Biochemist: The target is a CdiI immunity protein domain-containing protein from Polyangiaceae.

Target sequence: MVKTQLAAIRRLCADLGLPEGGPYTQDWAYELPEEFRSEAHFYRYVDAYQNAAYGDLERQVLVELTLDVVNDLMQRDGGTGEAAWSTLATVIRRHPGLHRDQVEYWASFDADLEDAFTLTPLVRELWNELYGA

Starting nanobody, numbered sequentially: EVQLVESGGGLVQAGGSLRLSCVASGITIEDDIMAWYRQPPGNERDWVATIVGKKLSYADSVKGRFTVSRDNAKNTLYLQMNSLEPEDTATYYCWDLDDFIWGQGTLVTVSS

The predicted pose of the binder on its target:
Amino acid sequence: MVKTQLAAIRRLCADLGLPEGGPYTQDWAYELPEEFRSEAHFYRYVDAYQNAAYGDLERQVLVELTLDVVNDLMQRDGGTGEAAWSTLATVIRRHPGLHRDQVEYWASFDADLEDAFTLTPLVRELWNELYGA
Amino acid sequence: EVQLVESGGGLVQAGGSLRLSCVASGITIEDDIMAWYRQPPGNERDWVATIVGKKLSYADSVKGRFTVSRDNAKNTLYLQMNSLEPEDTATYYCWDLDDFIWGQGTLVTVSS
């Protein structure tokens, strides 16, 4: 029985009023309509991360979603994106082991910066801070 | 001993103003990411405003009416609320992201 990220996605969709999508967290987050990718929704997701009833899977889903949203915000408005990134980085620093794979994915070490995410330079700095030697 | 304490809430007529205070003790808020959230009666908690360094961010519903400020000497975060509307009725919470601490909240009731 798959009760991993799909169940966490469904729970978050019910709790936050988000549309469901496919079973893969990255696809679901990427495909969310723009009305759910706003600055206000970013801070709503940060608040949701604090919910004591959520476990590791819900928190991983929220971080993937917020990474995708902050990447959009950075492309739209650098000042808004930078503040959102600072906020998200602080969230990730609370549980660095939990979010290691997500930070590594967005760091895109196998790609040149021209082909990577807008956030990648900032994510690489965070990766070095948290996981570097 | 570490706590955030909100004050300044109350009953006010539509169009009026209030200033909320959030006094921190046991921690220093000067460099922390701080926010105001509100929970309307019977509804989910909504984001109101955030301060990150010198950047102030506001929900669309409060832009131009609400202002966040911080007084480091008093270790206090403020929310100045002007042109209040009945839809602003909520319990307002101060939040320190860096220390993961919420205040107990202060109730604001805006009557028509």

Structural biologist: Every structure and outcome here comes from a computer prediction, not a measurement.

Biochemist: The first step pairs I33Q in the binder's CDR1 with L97T in CDR3. What happens?

Structural biologist: Ile33 rests against the target's Ser86 and Thr87, and Leu97 against Thr87 and Thr90. Computed binding goes down sharply, leaving no reliable pose. This helical patch may need hydrophobic partners, though neither mutation can be blamed individually.

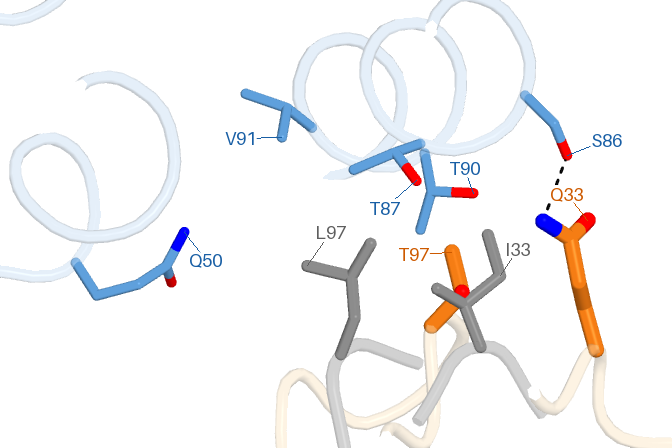
I33Q and L97T near target Ser86, Thr87 and Thr90, with old side chains gray, new ones orange and target residues blue. These views use one predicted model apiece and draw its polar contacts as dashes; the description keeps to bonds found in a majority of the models.

Biochemist: What about D98N in CDR3?

Structural biologist: Asp98 only grazes the target's Thr90 and Arg94. The mutation is predicted to be neutral and is not kept. Asn98 is just as peripheral, so the charge seems to matter little here.

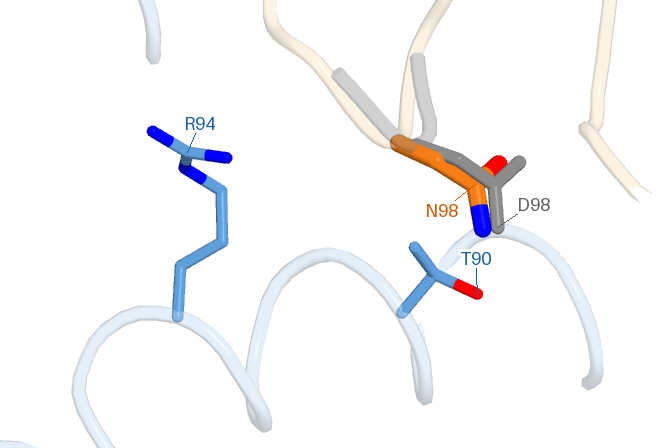
D98N beside target Thr90 and Arg94.

Biochemist: And D98N together with D32H in CDR1?

Structural biologist: Asp32 has no lasting contact with the target, and Asp98 only that glancing one. Predicted affinity is higher, making this the running best. Asn98 now lies against the target's Thr90 and forms a backbone hydrogen bond with Arg94, while binder Phe100 reaches target Tyr49. Since D98N alone is neutral, His32 appears to contribute, perhaps indirectly, as it makes no steady contact either.

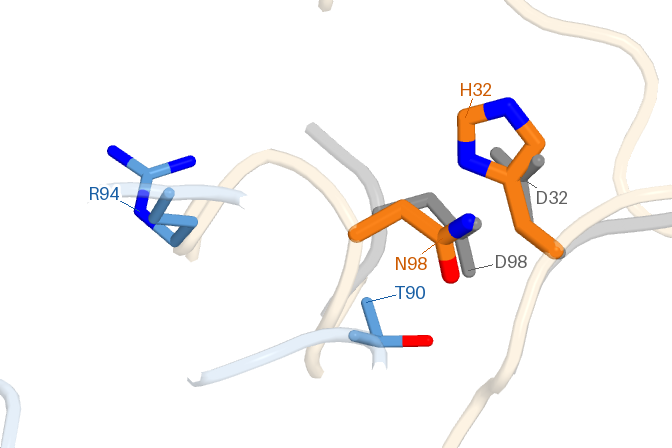
D32H and D98N, with target Thr90 and Arg94.

Biochemist: With both carried forward, how does T50W in CDR2 fare?

Structural biologist: Thr50 sits against the target's Tyr43. The variant is much less likely to bind, by the model. Trp50 touches Tyr43 and Val46, but the framework's salt bridges to target Arg44 and Asp47 disappear, and binder Tyr37 shifts its hydrogen bond from Tyr43's backbone to Asp47. The bulky ring probably pushes the binder out of position.

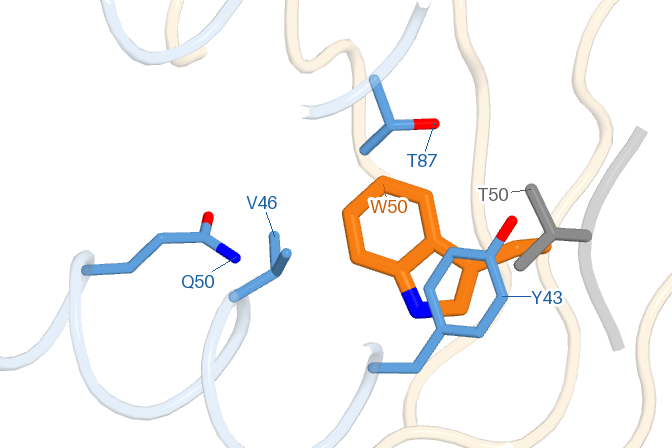
T50W near target Tyr43 and Val46.

Biochemist: What does S57Y do, also in CDR2?

Structural biologist: Ser57 hydrogen-bonds to the target's Glu39. Tyrosine is predicted to be severely damaging, and no convincing pose emerges. Its hydroxyl sits at the end of a large ring, which may not fit where serine does.

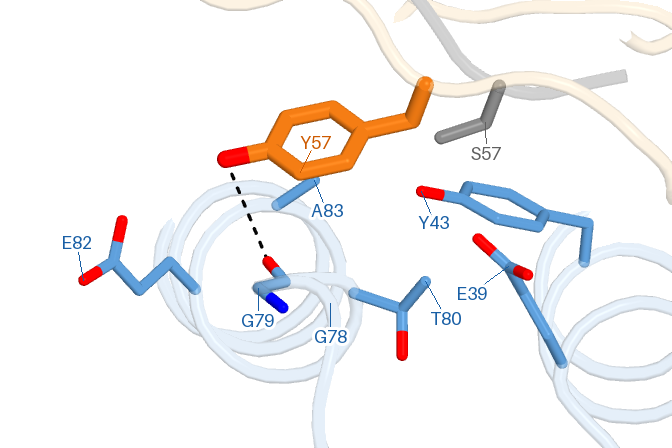
S57Y near target Glu39 and Tyr43.

Biochemist: Suppose we combine V52Y in CDR2 with D99N in CDR3?

Structural biologist: Val52 contacts the target's Ala83, and Asp99 has a backbone hydrogen bond with Arg94. Predicted affinity is far lower. Tyr52 meets Ser86 instead of Ala83, and Asn99 merely brushes Arg94. Crowding at 52 or the lost bond at 99 could be responsible.

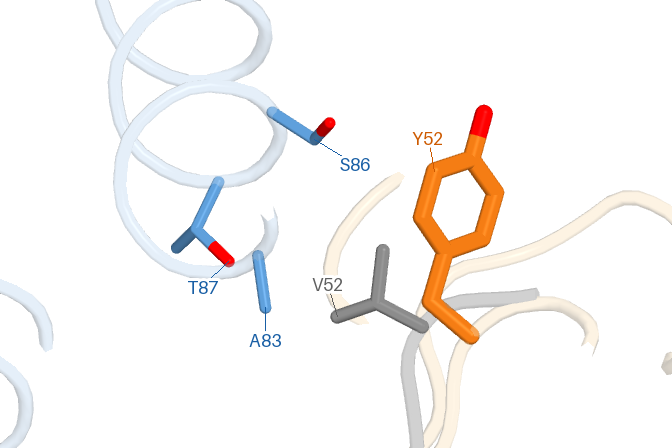
V52Y with target Ala83, Ser86 and Thr87.

Biochemist: And D99A by itself?

Structural biologist: This again replaces the aspartate bonded to target Arg94, and computed binding drops steeply. Ala99 makes no stable contact, binder Asn98 loses Thr90 and Arg94, and Phe100 loses Tyr49. I infer that the side chain at 99 helps hold the loop in shape.

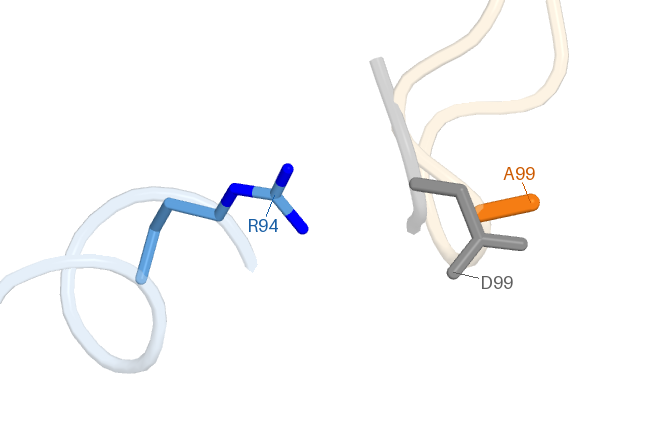
D99A beside target Arg94.

Biochemist: Next door, what comes of N98R?

Structural biologist: Asn98 touches the target's Thr90 and bonds through the backbone with Arg94. The mutation is predicted to be strongly deleterious. Arg98 keeps the bond but loses Thr90, and binder Ile33 leaves Thr87. A long, positive side chain may sit poorly so near the target's arginine.

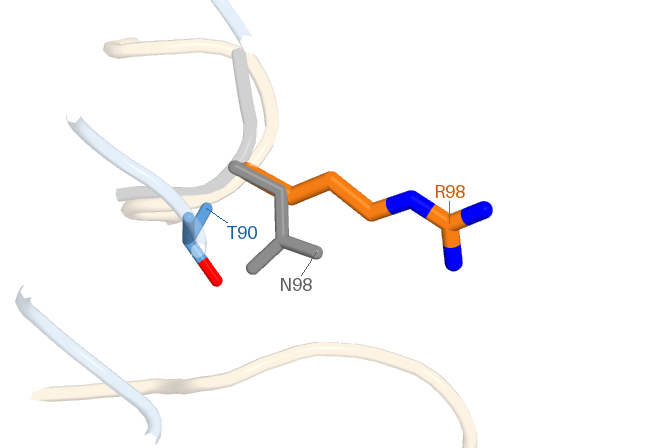
N98R beside target Thr90.

Biochemist: How about L97I?

Structural biologist: Leu97 lies against the target's Thr87 and Thr90. Computed binding goes up, and this becomes the running best. Ile97 retains only Thr87, while binder Tyr37 gains packing against target Tyr43. The contacts don't clearly explain the gain, though branching nearer the backbone might steady the loop.

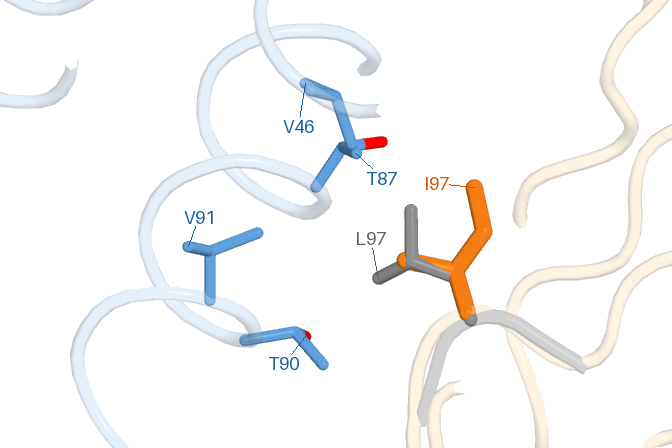
L97I near target Thr87, Thr90 and Val91.

Biochemist: Keeping Ile97, what is the effect of F100S in CDR3?

Structural biologist: Phe100 nestles among the target's Tyr49, Gln50, Val91 and Arg94. With serine, predicted affinity is much lower and the model finds no dependable pose. Such a small side chain presumably leaves the space between these helical residues unfilled.

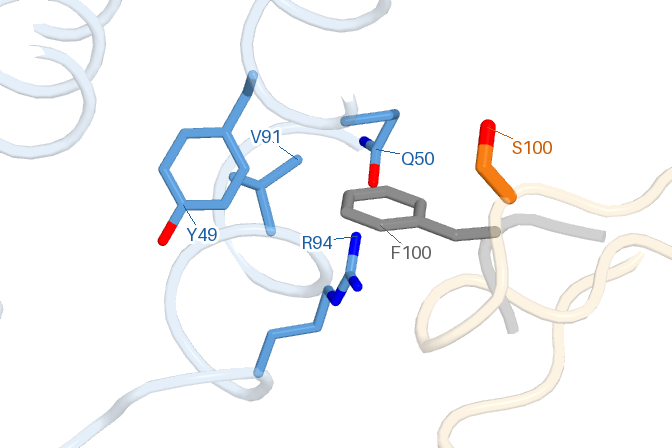
F100S among target Tyr49, Gln50, Val91 and Arg94.

Biochemist: Back in CDR2, what about T50D with S57P?

Structural biologist: Thr50 contacts the target's Tyr43, and Ser57 bonds to Glu39. The pair is predicted to be highly damaging, with no trustworthy pose. Aspartate brings negative charge toward an acidic helix, and proline removes the hydroxyl and constrains the backbone. Either could be the cause.

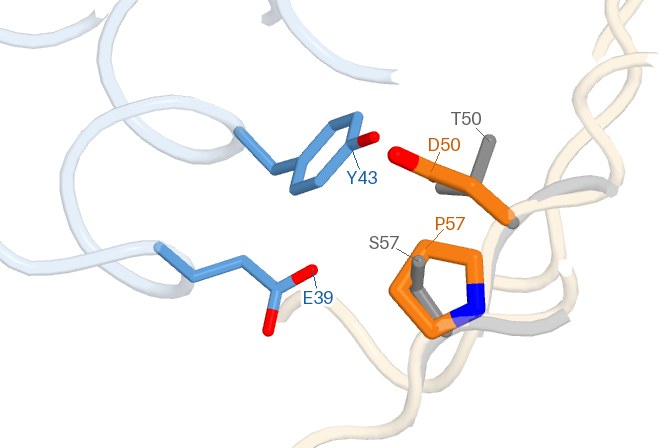
T50D and S57P overlaid on the earlier design's pose, with target Glu39 and Tyr43.

Biochemist: What does the model make of F100Q?

Structural biologist: This replaces the ring lying among target Tyr49, Gln50, Val91 and Arg94. The design is far less likely to bind, by the model, and its placement is uncertain. Glutamine is longer than serine, but probably no substitute for a flat, hydrophobic surface.

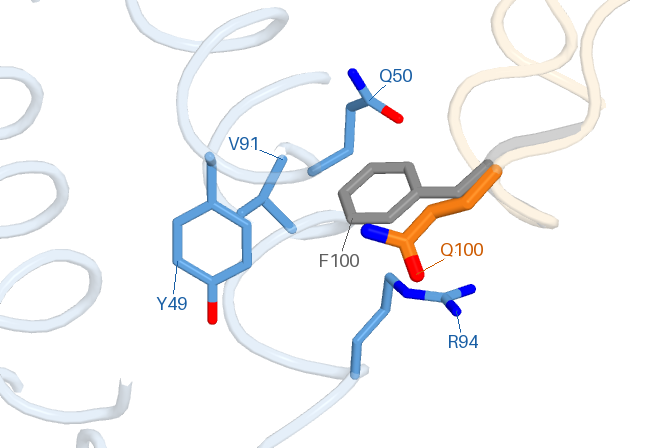
F100Q overlaid on the earlier design's pose, with target Tyr49, Gln50, Val91 and Arg94.

Biochemist: And D99S?

Structural biologist: Asp99 still has its backbone hydrogen bond with target Arg94. Serine is predicted to be tolerated, with no real gain, so aspartate stays. Ser99 preserves the bond, suggesting that the charge is dispensable. A short polar group may support the loop in a way alanine cannot.

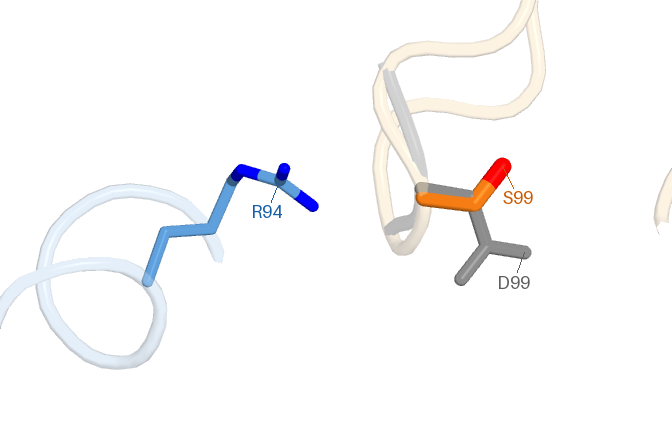
D99S beside target Arg94.

Biochemist: In CDR1, how does I33V do?

Structural biologist: Ile33 covers the target's Ser86 and Thr87. Computed binding is essentially unchanged, and isoleucine is retained. Val33 holds only Thr87, but binder Val52 picks up Ser86, possibly compensating for the shorter side chain.

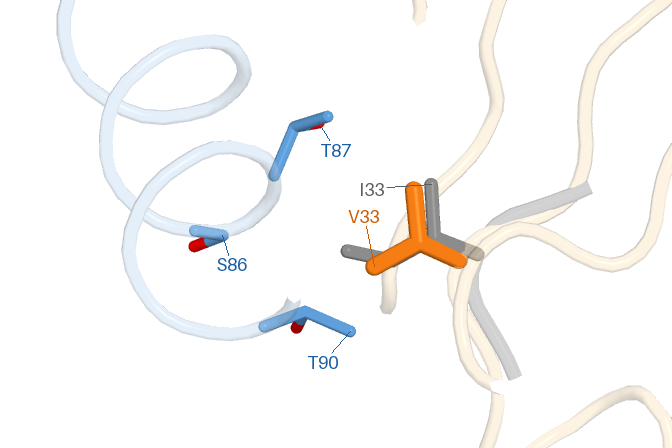
I33V near target Ser86, Thr87 and Thr90.

Biochemist: What happens with S57T plus F100Y?

Structural biologist: Ser57 bonds to the target's Glu39, and Phe100 touches Tyr49, Gln50, Val91 and Arg94. Predicted affinity is lower, so neither is adopted. Thr57 keeps the bond and adds packing on Glu39. Tyr100 hydrogen-bonds to target Val46's backbone but loses Tyr49. Elsewhere, binder Lys55 gains a salt bridge to target Glu82, while binder Trp95 loses Gln50. The new polar contacts may not repay the disturbed packing, but the two mutations' effects can't be separated.

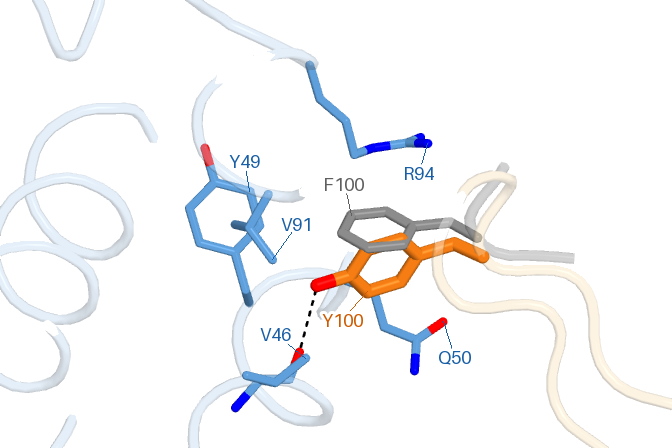
F100Y among target Val46, Tyr49, Gln50, Val91 and Arg94.

Biochemist: Which design is best overall?

Structural biologist: The one carrying D32H, L97I and D98N. Its interface is confidently modelled, and its predicted affinity is far higher than the starting design's.

Final sequence: EVQLVESGGGLVQAGGSLRLSCVASGITIEDHIMAWYRQPPGNERDWVATIVGKKLSYADSVKGRFTVSRDNAKNTLYLQMNSLEPEDTATYYCWDINDFIWGQGTLVTVSS

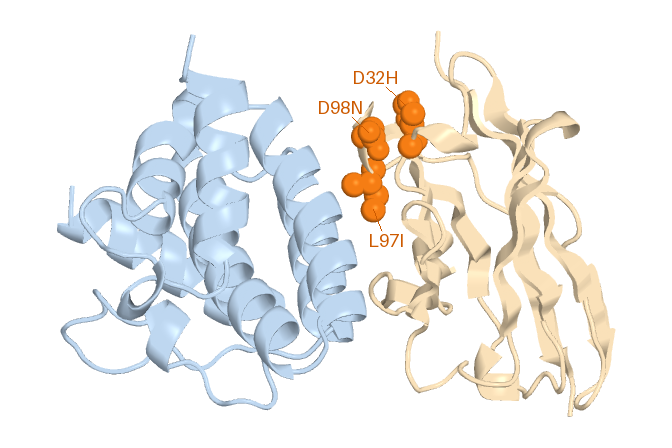
The whole final complex, with the target pale blue, the binder pale orange and the changed side chains as orange spheres.

Biochemist: So what does this target want from a binder?

Structural biologist: The predictions favor phenylalanine at binder position 100, between target Tyr49, Gln50, Val91 and Arg94. They favor branched hydrophobic residues against Thr87: isoleucine at 97, and isoleucine or valine at 33. Near Arg94, they prefer Asn98 accompanied by His32, with aspartate or serine at 99. In CDR2 they keep the compact Thr50, Val52 and Ser57, facing Tyr43, Ala83 and Glu39.

The modelled interface also rests on binder residues that are never varied. Tyr37, Trp47, Trp95 and Trp102 line the target helix from Glu39 to Gln50, while Glu44 and Arg45 pair with target Arg44 and Asp47. The predictions argue against large aromatics at binder 50 or 57, arginine at 98, alanine at 99, and serine or glutamine at 100.